Replacements in a minibinder against a bacterial HIT domain protein

The starting design was a 79-residue helical minibinder, modelled against a bacterial HIT domain-containing protein. Nothing was measured at the bench: every structure and every effect on binding came from a structure prediction model.

Target sequence: MTDCVFCRIIATELPADVVAEDDEFLAFRDVQPRAKTHVLIVPKLHVDNLDGWLASGGSSDRMLTFVTTIAAQEGVSGRYRLITNVGEDAGQTVPHLHWHVLAGPRLPGF

Starting binder sequence: RRRYRFRRQNFRSLRELRRRFRDVASFMRSKSSGITEENVRDAYRRIDAAPDLDAARDVYDDIMNEFVGLFASQLSDPV

Predicted structure:
Amino acid sequence: MTDCVFCRIIATELPADVVAEDDEFLAFRDVQPRAKTHVLIVPKLHVDNLDGWLASGGSSDRMLTFVTTIAAQEGVSGRYRLITNVGEDAGQTVPHLHWHVLAGPRLPGF
Amino acid sequence: RRRYRFRRQNFRSLRELRRRFRDVASFMRSKSSGITEENVRDAYRRIDAAPDLDAARDVYDDIMNEFVGLFASQLSDPV
């Protein structure tokens, strides 16, 4: 059994509130939402972070297209914040690449 | 009542449901001290008190929502 919590969510071994999914990516709600909309988007391929994704040769166009699809599905096209934290010092808790899609009203400041 | 809509998992029996709960709880406890042995024992008592599999399924979903909350620091970036 893998040690990664997001890999277990992808494999349905841990529960999550899944928003959408395709053959490469999964979107699910953050359990401690920081905004009215707070969705996490992860590749199903385990890579630690954005640097790892680029080294793997994965398609960033596919990933960002999935992000914008989720934003549209959530009704927040044109009005969301997109974040990925690279490394523990930046606040990355799970060492599996994830994007935060955050939308308000009134998103928290930096 | 539930904050999160989990994907439905079809349990064929109470035995299967209890096995899945054990596996999930064991993993969560290996990653976090936020879920205690008492939490797990209480969860088993609630599952075992359910009158049938459908009720046990509802109880399981409630427990998963509670445990995900206790496990949240392992699932969220701090900010």

The binder's N-terminal loop lay along the target, with Tyr4 on target Asp17 and Val31, Phe6 on Pro15 and Ala16, and Arg7 on Val18 and salt-bridged to Glu21. From helix 1, binder Phe27 rested on target Asp3, Val5, Arg8 and Leu14, while Lys31 paired with Asp3. Helix 3 and the tail after it set Met64, Val68, Phe71 and Leu75 against a patch formed by target Val5, Pro15 and Val31. Further along the tail, Ser76 met target Asp30 and Gln32, and Asp77 reached Asn85, His98 and His100.

Each mutant was built on the best design so far, the incumbent, and compared with it. Replacements always refer to the binder.

For D77N, the model expected binding to fall sharply. In the tail, Asp77 had hydrogen-bonded to target Asn85, His98, His100 and the Thr93 backbone, fitting against Gly91 and Gln92. Asn77 only grazed Arg34, Thr93 and His100, and several contacts elsewhere lapsed. Asparagine is nearly the same size, so this polar pocket probably needed the charged carboxylate, which accepts hydrogen bonds at both oxygens.

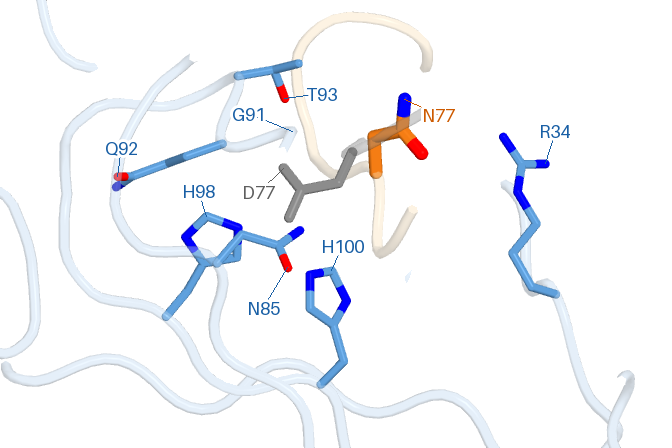
D77N beside target Asn85, Thr93, His98 and His100, with the old side chain gray, the new one orange and target residues blue. These views use one predicted model apiece and draw its polar contacts as dashes; the text goes by what most predictions agree on, which may be fewer bonds.

The K31M variant was predicted to bind less tightly than the incumbent. Lys31, in helix 1, had formed a salt bridge with target Asp3 and a hydrogen bond to its backbone. Methionine has a similar reach but no charged tip, and it merely brushed Asp3 and Val5.

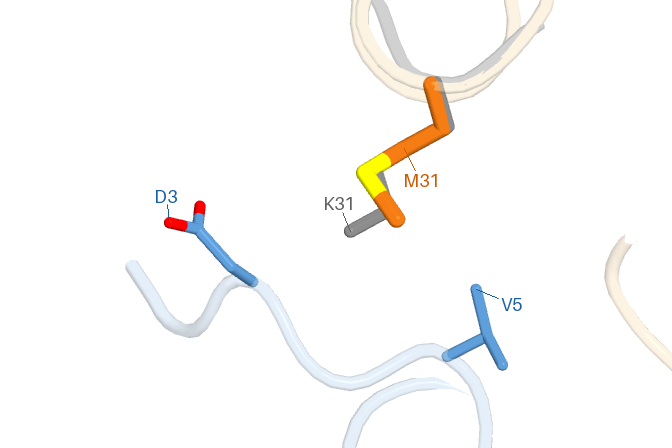
K31M with target Asp3 and Val5.

Against the incumbent, K31L lost on predicted affinity. Leucine gave up the same bonds to target Asp3 and made only faint contact with Val5. Elsewhere, binder Asp23 gained a salt bridge to target Arg8 but came close to the like-charged Glu13, and binder Tyr4 left target Asp17. A nonpolar side chain seemed a poor partner for the aspartate.

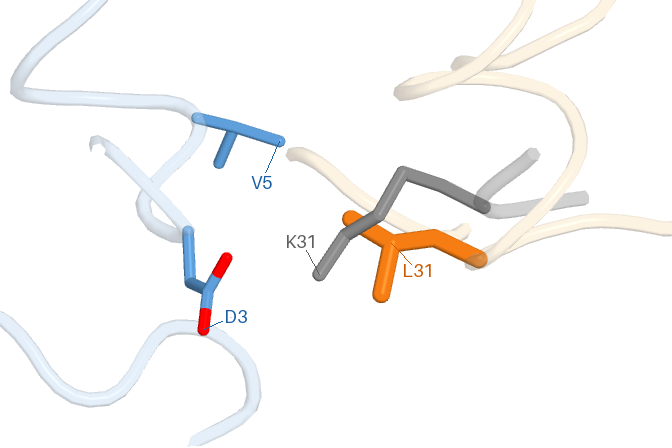
K31L with target Asp3 and Val5.

With K31H, computed binding dropped steeply. Histidine is polar, but shorter than lysine and mostly uncharged at neutral pH, and it scarcely reached target Asp3. Contacts also shifted in the binder's tail. Every replacement here had broken the ion pair, suggesting that the position needed both length and positive charge.

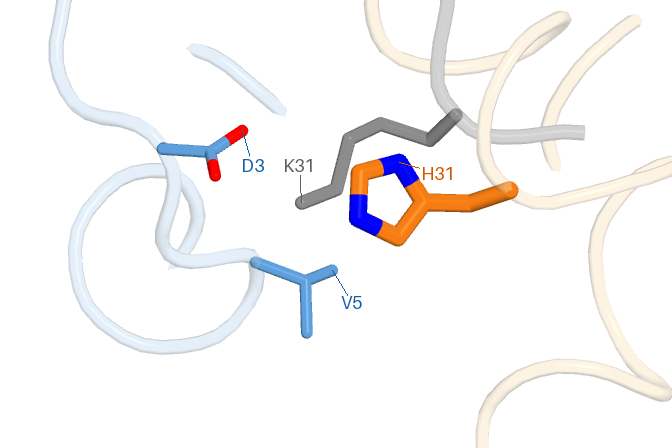
K31H with target Asp3 and Val5.

The L75M variant was expected to bind more tightly, and it became the incumbent. Just past helix 3, Leu75 had rested on target Val5 and Val31, and Met75 kept the same partners. The contacts alone did not explain the gain, though an unbranched, flexible side chain may have settled more comfortably into this hydrophobic patch.

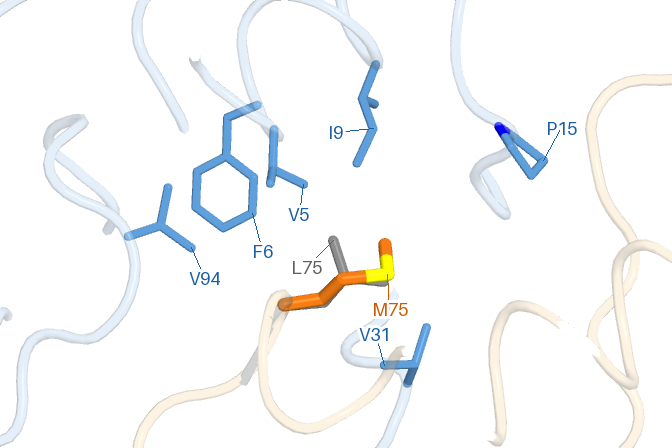
L75M among target Val5, Phe6, Ile9, Pro15, Val31 and Val94.

Against that design, R5K won on predicted affinity and was carried forward alongside L75M. In the N-terminal loop, the backbone of Arg5 had hydrogen-bonded to target Asp17, whereas Lys5 only skimmed Ala16 and Asp17. Binder Met28 also came off target Leu14. The charge was conserved and contacts were lost, so the interface offered no evident reason for the improvement.

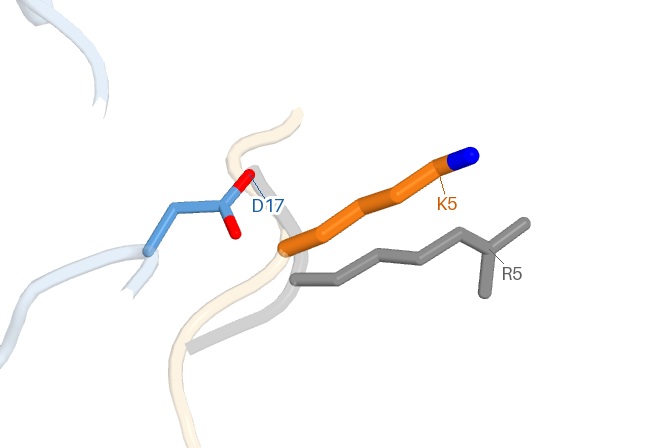
R5K with target Asp17.

For S76N, the model expected a large fall in binding. In the incumbent's tail, Ser76 hydrogen-bonded to target Asp30 and lay against Gln32. Asn76 bonded to Gln32 instead and kept the backbone link to Thr93, while binder Pro78 and Val79 found new contacts with target Asn85, His100 and Leu102. These did not compensate. The larger side chain may have changed how the tail was seated.

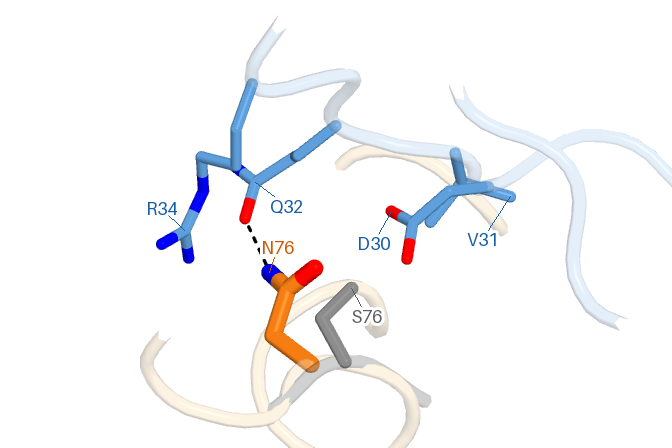
S76N with target Asp30, Val31, Gln32 and Arg34.

The R2H variant was predicted to bind about as well as the incumbent and was not kept. Near the binder's N-terminus, Arg2 had only glanced off target Val31 and Pro33, and His2 made no lasting contact. This peripheral arginine apparently contributed little.

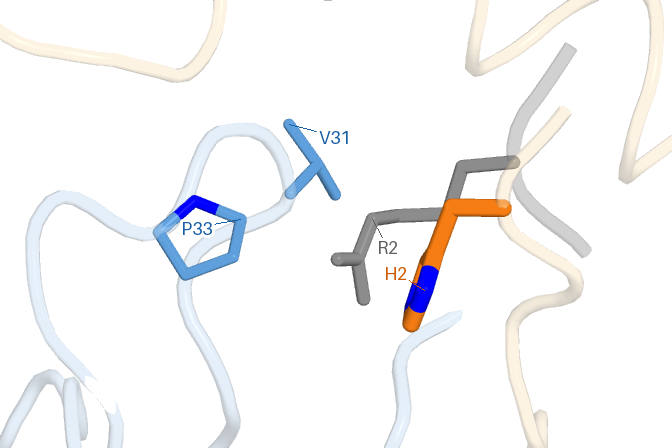
R2H with target Val31 and Pro33.

D52S+Q74H beat the incumbent on computed affinity, and both replacements joined L75M and R5K. Position 52, in a loop, had no stable contact with the target as either aspartate or serine. At the end of helix 3, His74 lightly touched target Val5, Thr93 and Val94, just as Gln74 had. The contacts did not account for the gain, and neither replacement could be credited separately.

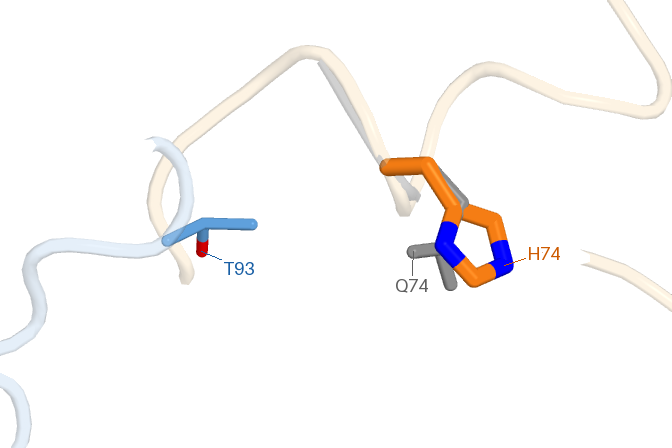
Q74H with target Thr93.

With V68I, binding was expected to weaken greatly. Val68, in helix 3, had sat against target Val31. Ile68 kept that contact and also reached target Pro15. The chemistry was still hydrophobic, so size was the likelier problem: the extra methylene group may have crowded a spot that valine already filled.

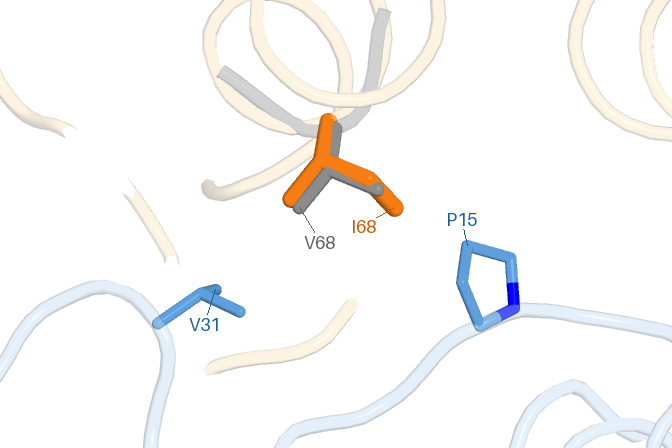
V68I with target Pro15 and Val31.

The G69E variant was predicted to bind more weakly than the incumbent. Neither glycine nor glutamate at this helix 3 position held a contact with the target. At the other end of the chain, binder Tyr4 and Lys5 actually gained contacts with target Asp17, which left the decline unexplained.

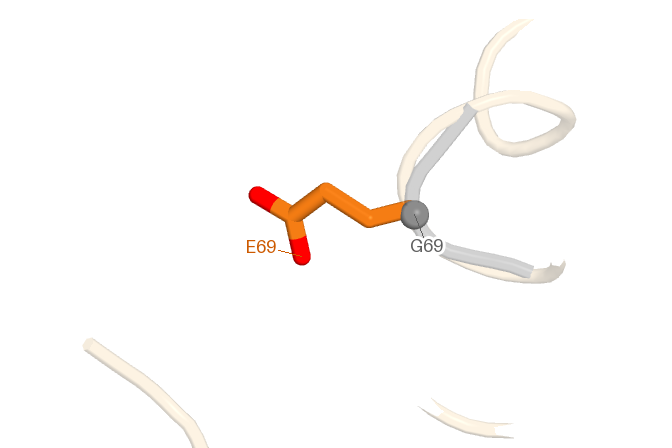
G69E, with no target residue near enough to be drawn.

Against the incumbent, S73Q+S76H lost on modelled affinity. Ser73, in helix 3, had grazed target Gln32 and Thr93, and Gln73 lost even that. His76 lay against target Asp30 and Gln32 and bonded to Asp30, but lacked the hydrogen bonds to Gln32 and Thr93 that Ser76 made in this incumbent. The result fitted a preference for a small residue at 76, although S73Q could have shared the blame.

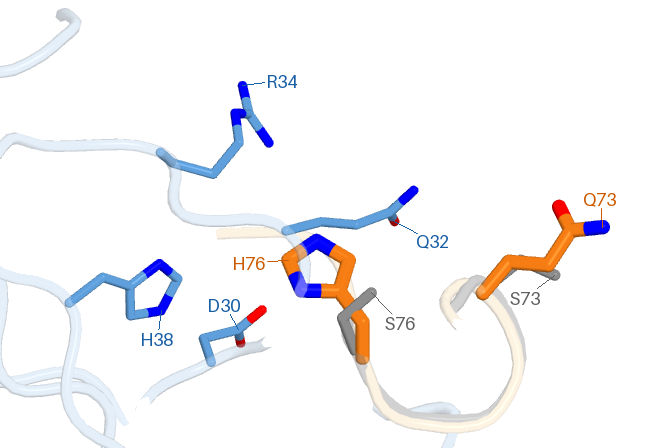
S73Q+S76H with target Asp30, Gln32, Arg34 and His38.

For G34N+V68I, the model expected binding to fall. Loop position 34 stayed clear of the target before and after. Ile68 again touched target Pro15 as well as Val31, and nearby binder Phe71 came off target Val5. The loss was milder than with V68I alone, but the contacts did not show how Asn34 might have softened it.

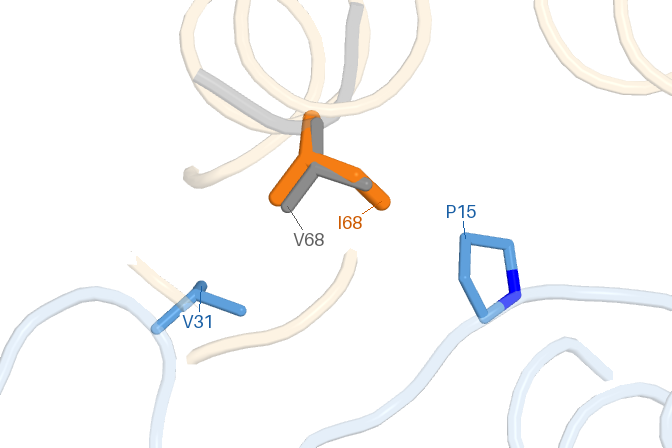
V68I, from G34N+V68I, with target Pro15 and Val31.

The V68I+G69E variant was expected to bind far less tightly than the incumbent. Ile68 spanned target Pro15 and Val31, while Glu69 next to it found no partner on the target. Each replacement had been unfavorable alone, and combining them rescued neither.

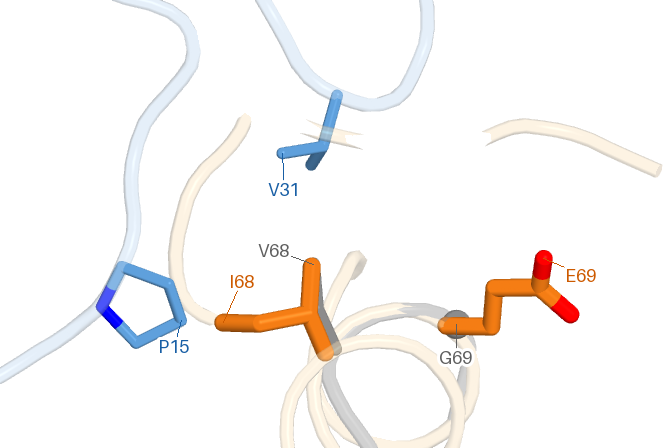
V68I+G69E with target Pro15 and Val31.

R7P trailed the incumbent on predicted affinity. Arg7 had tied the N-terminal loop down through a salt bridge to target Glu21, contact with Val18 and a main-chain hydrogen bond with Ala16. Proline, which has neither a charge nor a backbone NH, kept only a slight touch on Ala16. Binder Tyr4 also lost its bond to the target Val31 backbone, and binder Phe71 left target Val5.

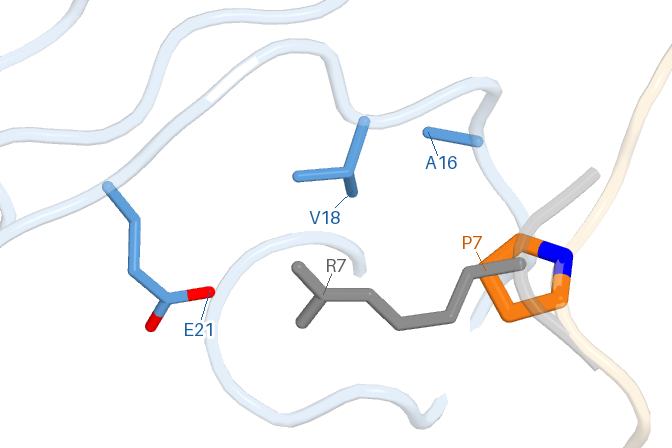
R7P with target Ala16, Val18 and Glu21.

With S33P+V68I, computed binding fell a long way. Neither serine nor proline at loop position 33 engaged the target. Ile68 once more added target Pro15 to its contact with Val31, and binder Tyr4 lost its hydrogen bond to the Val31 backbone. Since V68I alone had caused a comparable drop, little could be concluded about the proline.

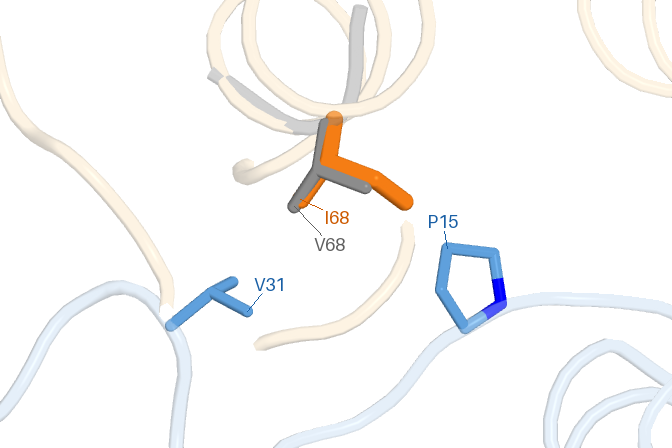
V68I, from S33P+V68I, with target Pro15 and Val31.

The D77Y variant was predicted to bind much more weakly than the incumbent. The network from Asp77 to target Asn85, Thr93, His98 and His100 vanished, and Tyr77 held no stable contact at all. The binder shifted on the target, and its Arg7, Lys31 and Met75 each lost an interaction. Tyrosine was probably too bulky for the pocket and, like asparagine, lacked the negative charge.

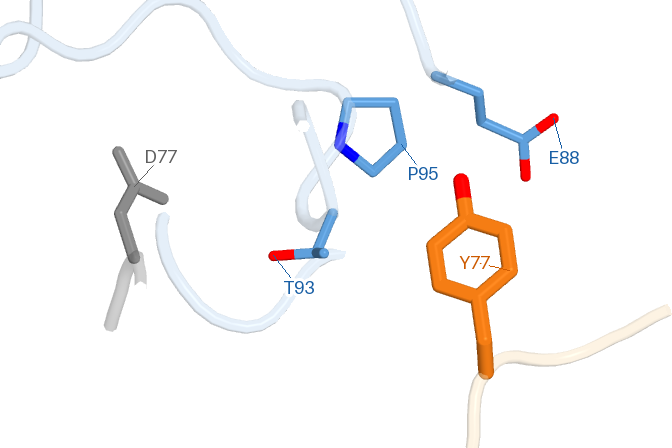
D77Y with target Glu88, Thr93 and Pro95, the old binder overlaid on the new pose.

Against the incumbent, N65Q lost on expected affinity. This helix 3 position made no steady contact with the target as either amide. Binder Lys5 gained a backbone hydrogen bond to target Asp17 while binder Arg7 lost its own to Ala16, an exchange that gave no clear explanation.

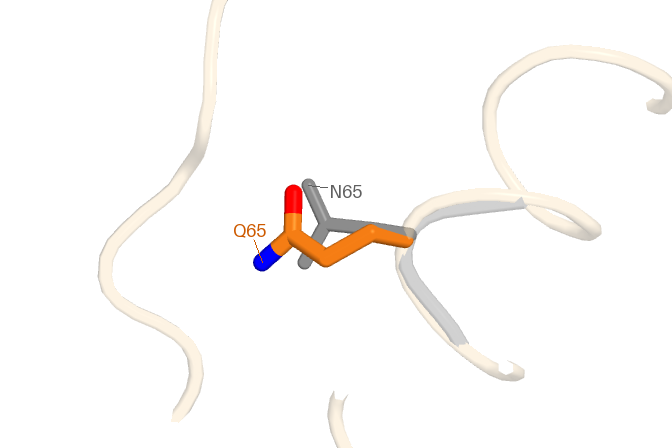
N65Q, with no target residue close enough to appear.

For R7N, the model expected a steep fall in binding. The short, neutral asparagine kept none of the arginine's contacts with target Ala16, Val18 or Glu21. Neighboring binder Phe6 moved off target Ala16 toward Thr12, Glu13 and Leu14, and binder Tyr4 and Arg20 lost hydrogen bonds to the target backbone. Taken with R7P, this suggested that the long, charged side chain held the loop in place.

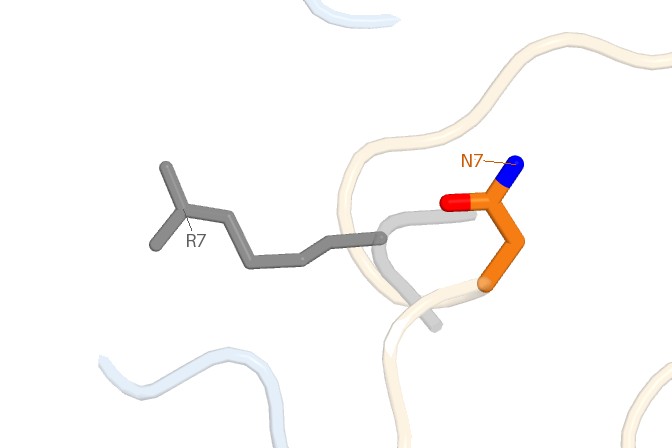
R7N, with the old binder overlaid on the new pose and no target residue near enough to be drawn.

The best design overall carried R5K+D52S+Q74H+L75M. It was predicted to bind far better than the starting design, and its interface was modelled with confidence.

Final binder sequence: RRRYKFRRQNFRSLRELRRRFRDVASFMRSKSSGITEENVRDAYRRIDAAPSLDAARDVYDDIMNEFVGLFASHMSDPV

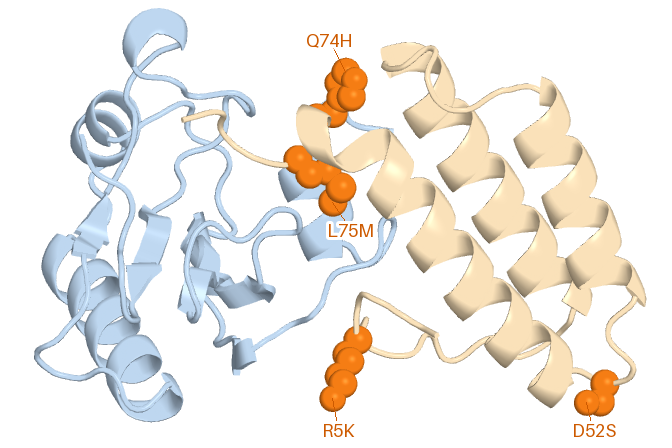
The final complex, with the target pale blue, the binder pale orange and the side chains that differ from the start as orange spheres.

The predictions favored a binder with charged anchors matched to the target. These were an aspartate at 77 for the pocket of target Asn85, His98 and His100, an arginine at 7 for target Glu21, and a lysine at 31 for target Asp3. Every uncharged substitute tried at these positions lowered predicted binding, even one of nearly the same shape. Beside the aspartate, the small serine at 76 was preferred against target Asp30 and Gln32.

Between the anchors, the predictions favored closely fitted hydrophobic side chains on target Val5, Pro15 and Val31, with methionine over leucine at 75 and valine over isoleucine at 68. Binder Tyr4, Phe6, Phe27, Met64 and Phe71 also lined the interface but were never varied. Lys5 and the Ser52 and His74 pair were favored for reasons the contacts did not reveal. The changes to avoid, on these predictions, were neutralizing an anchor, adding bulk at 68, 76 or 77, and putting glutamine at 65 or glutamate at 69, even though those last positions made no steady contact with the target.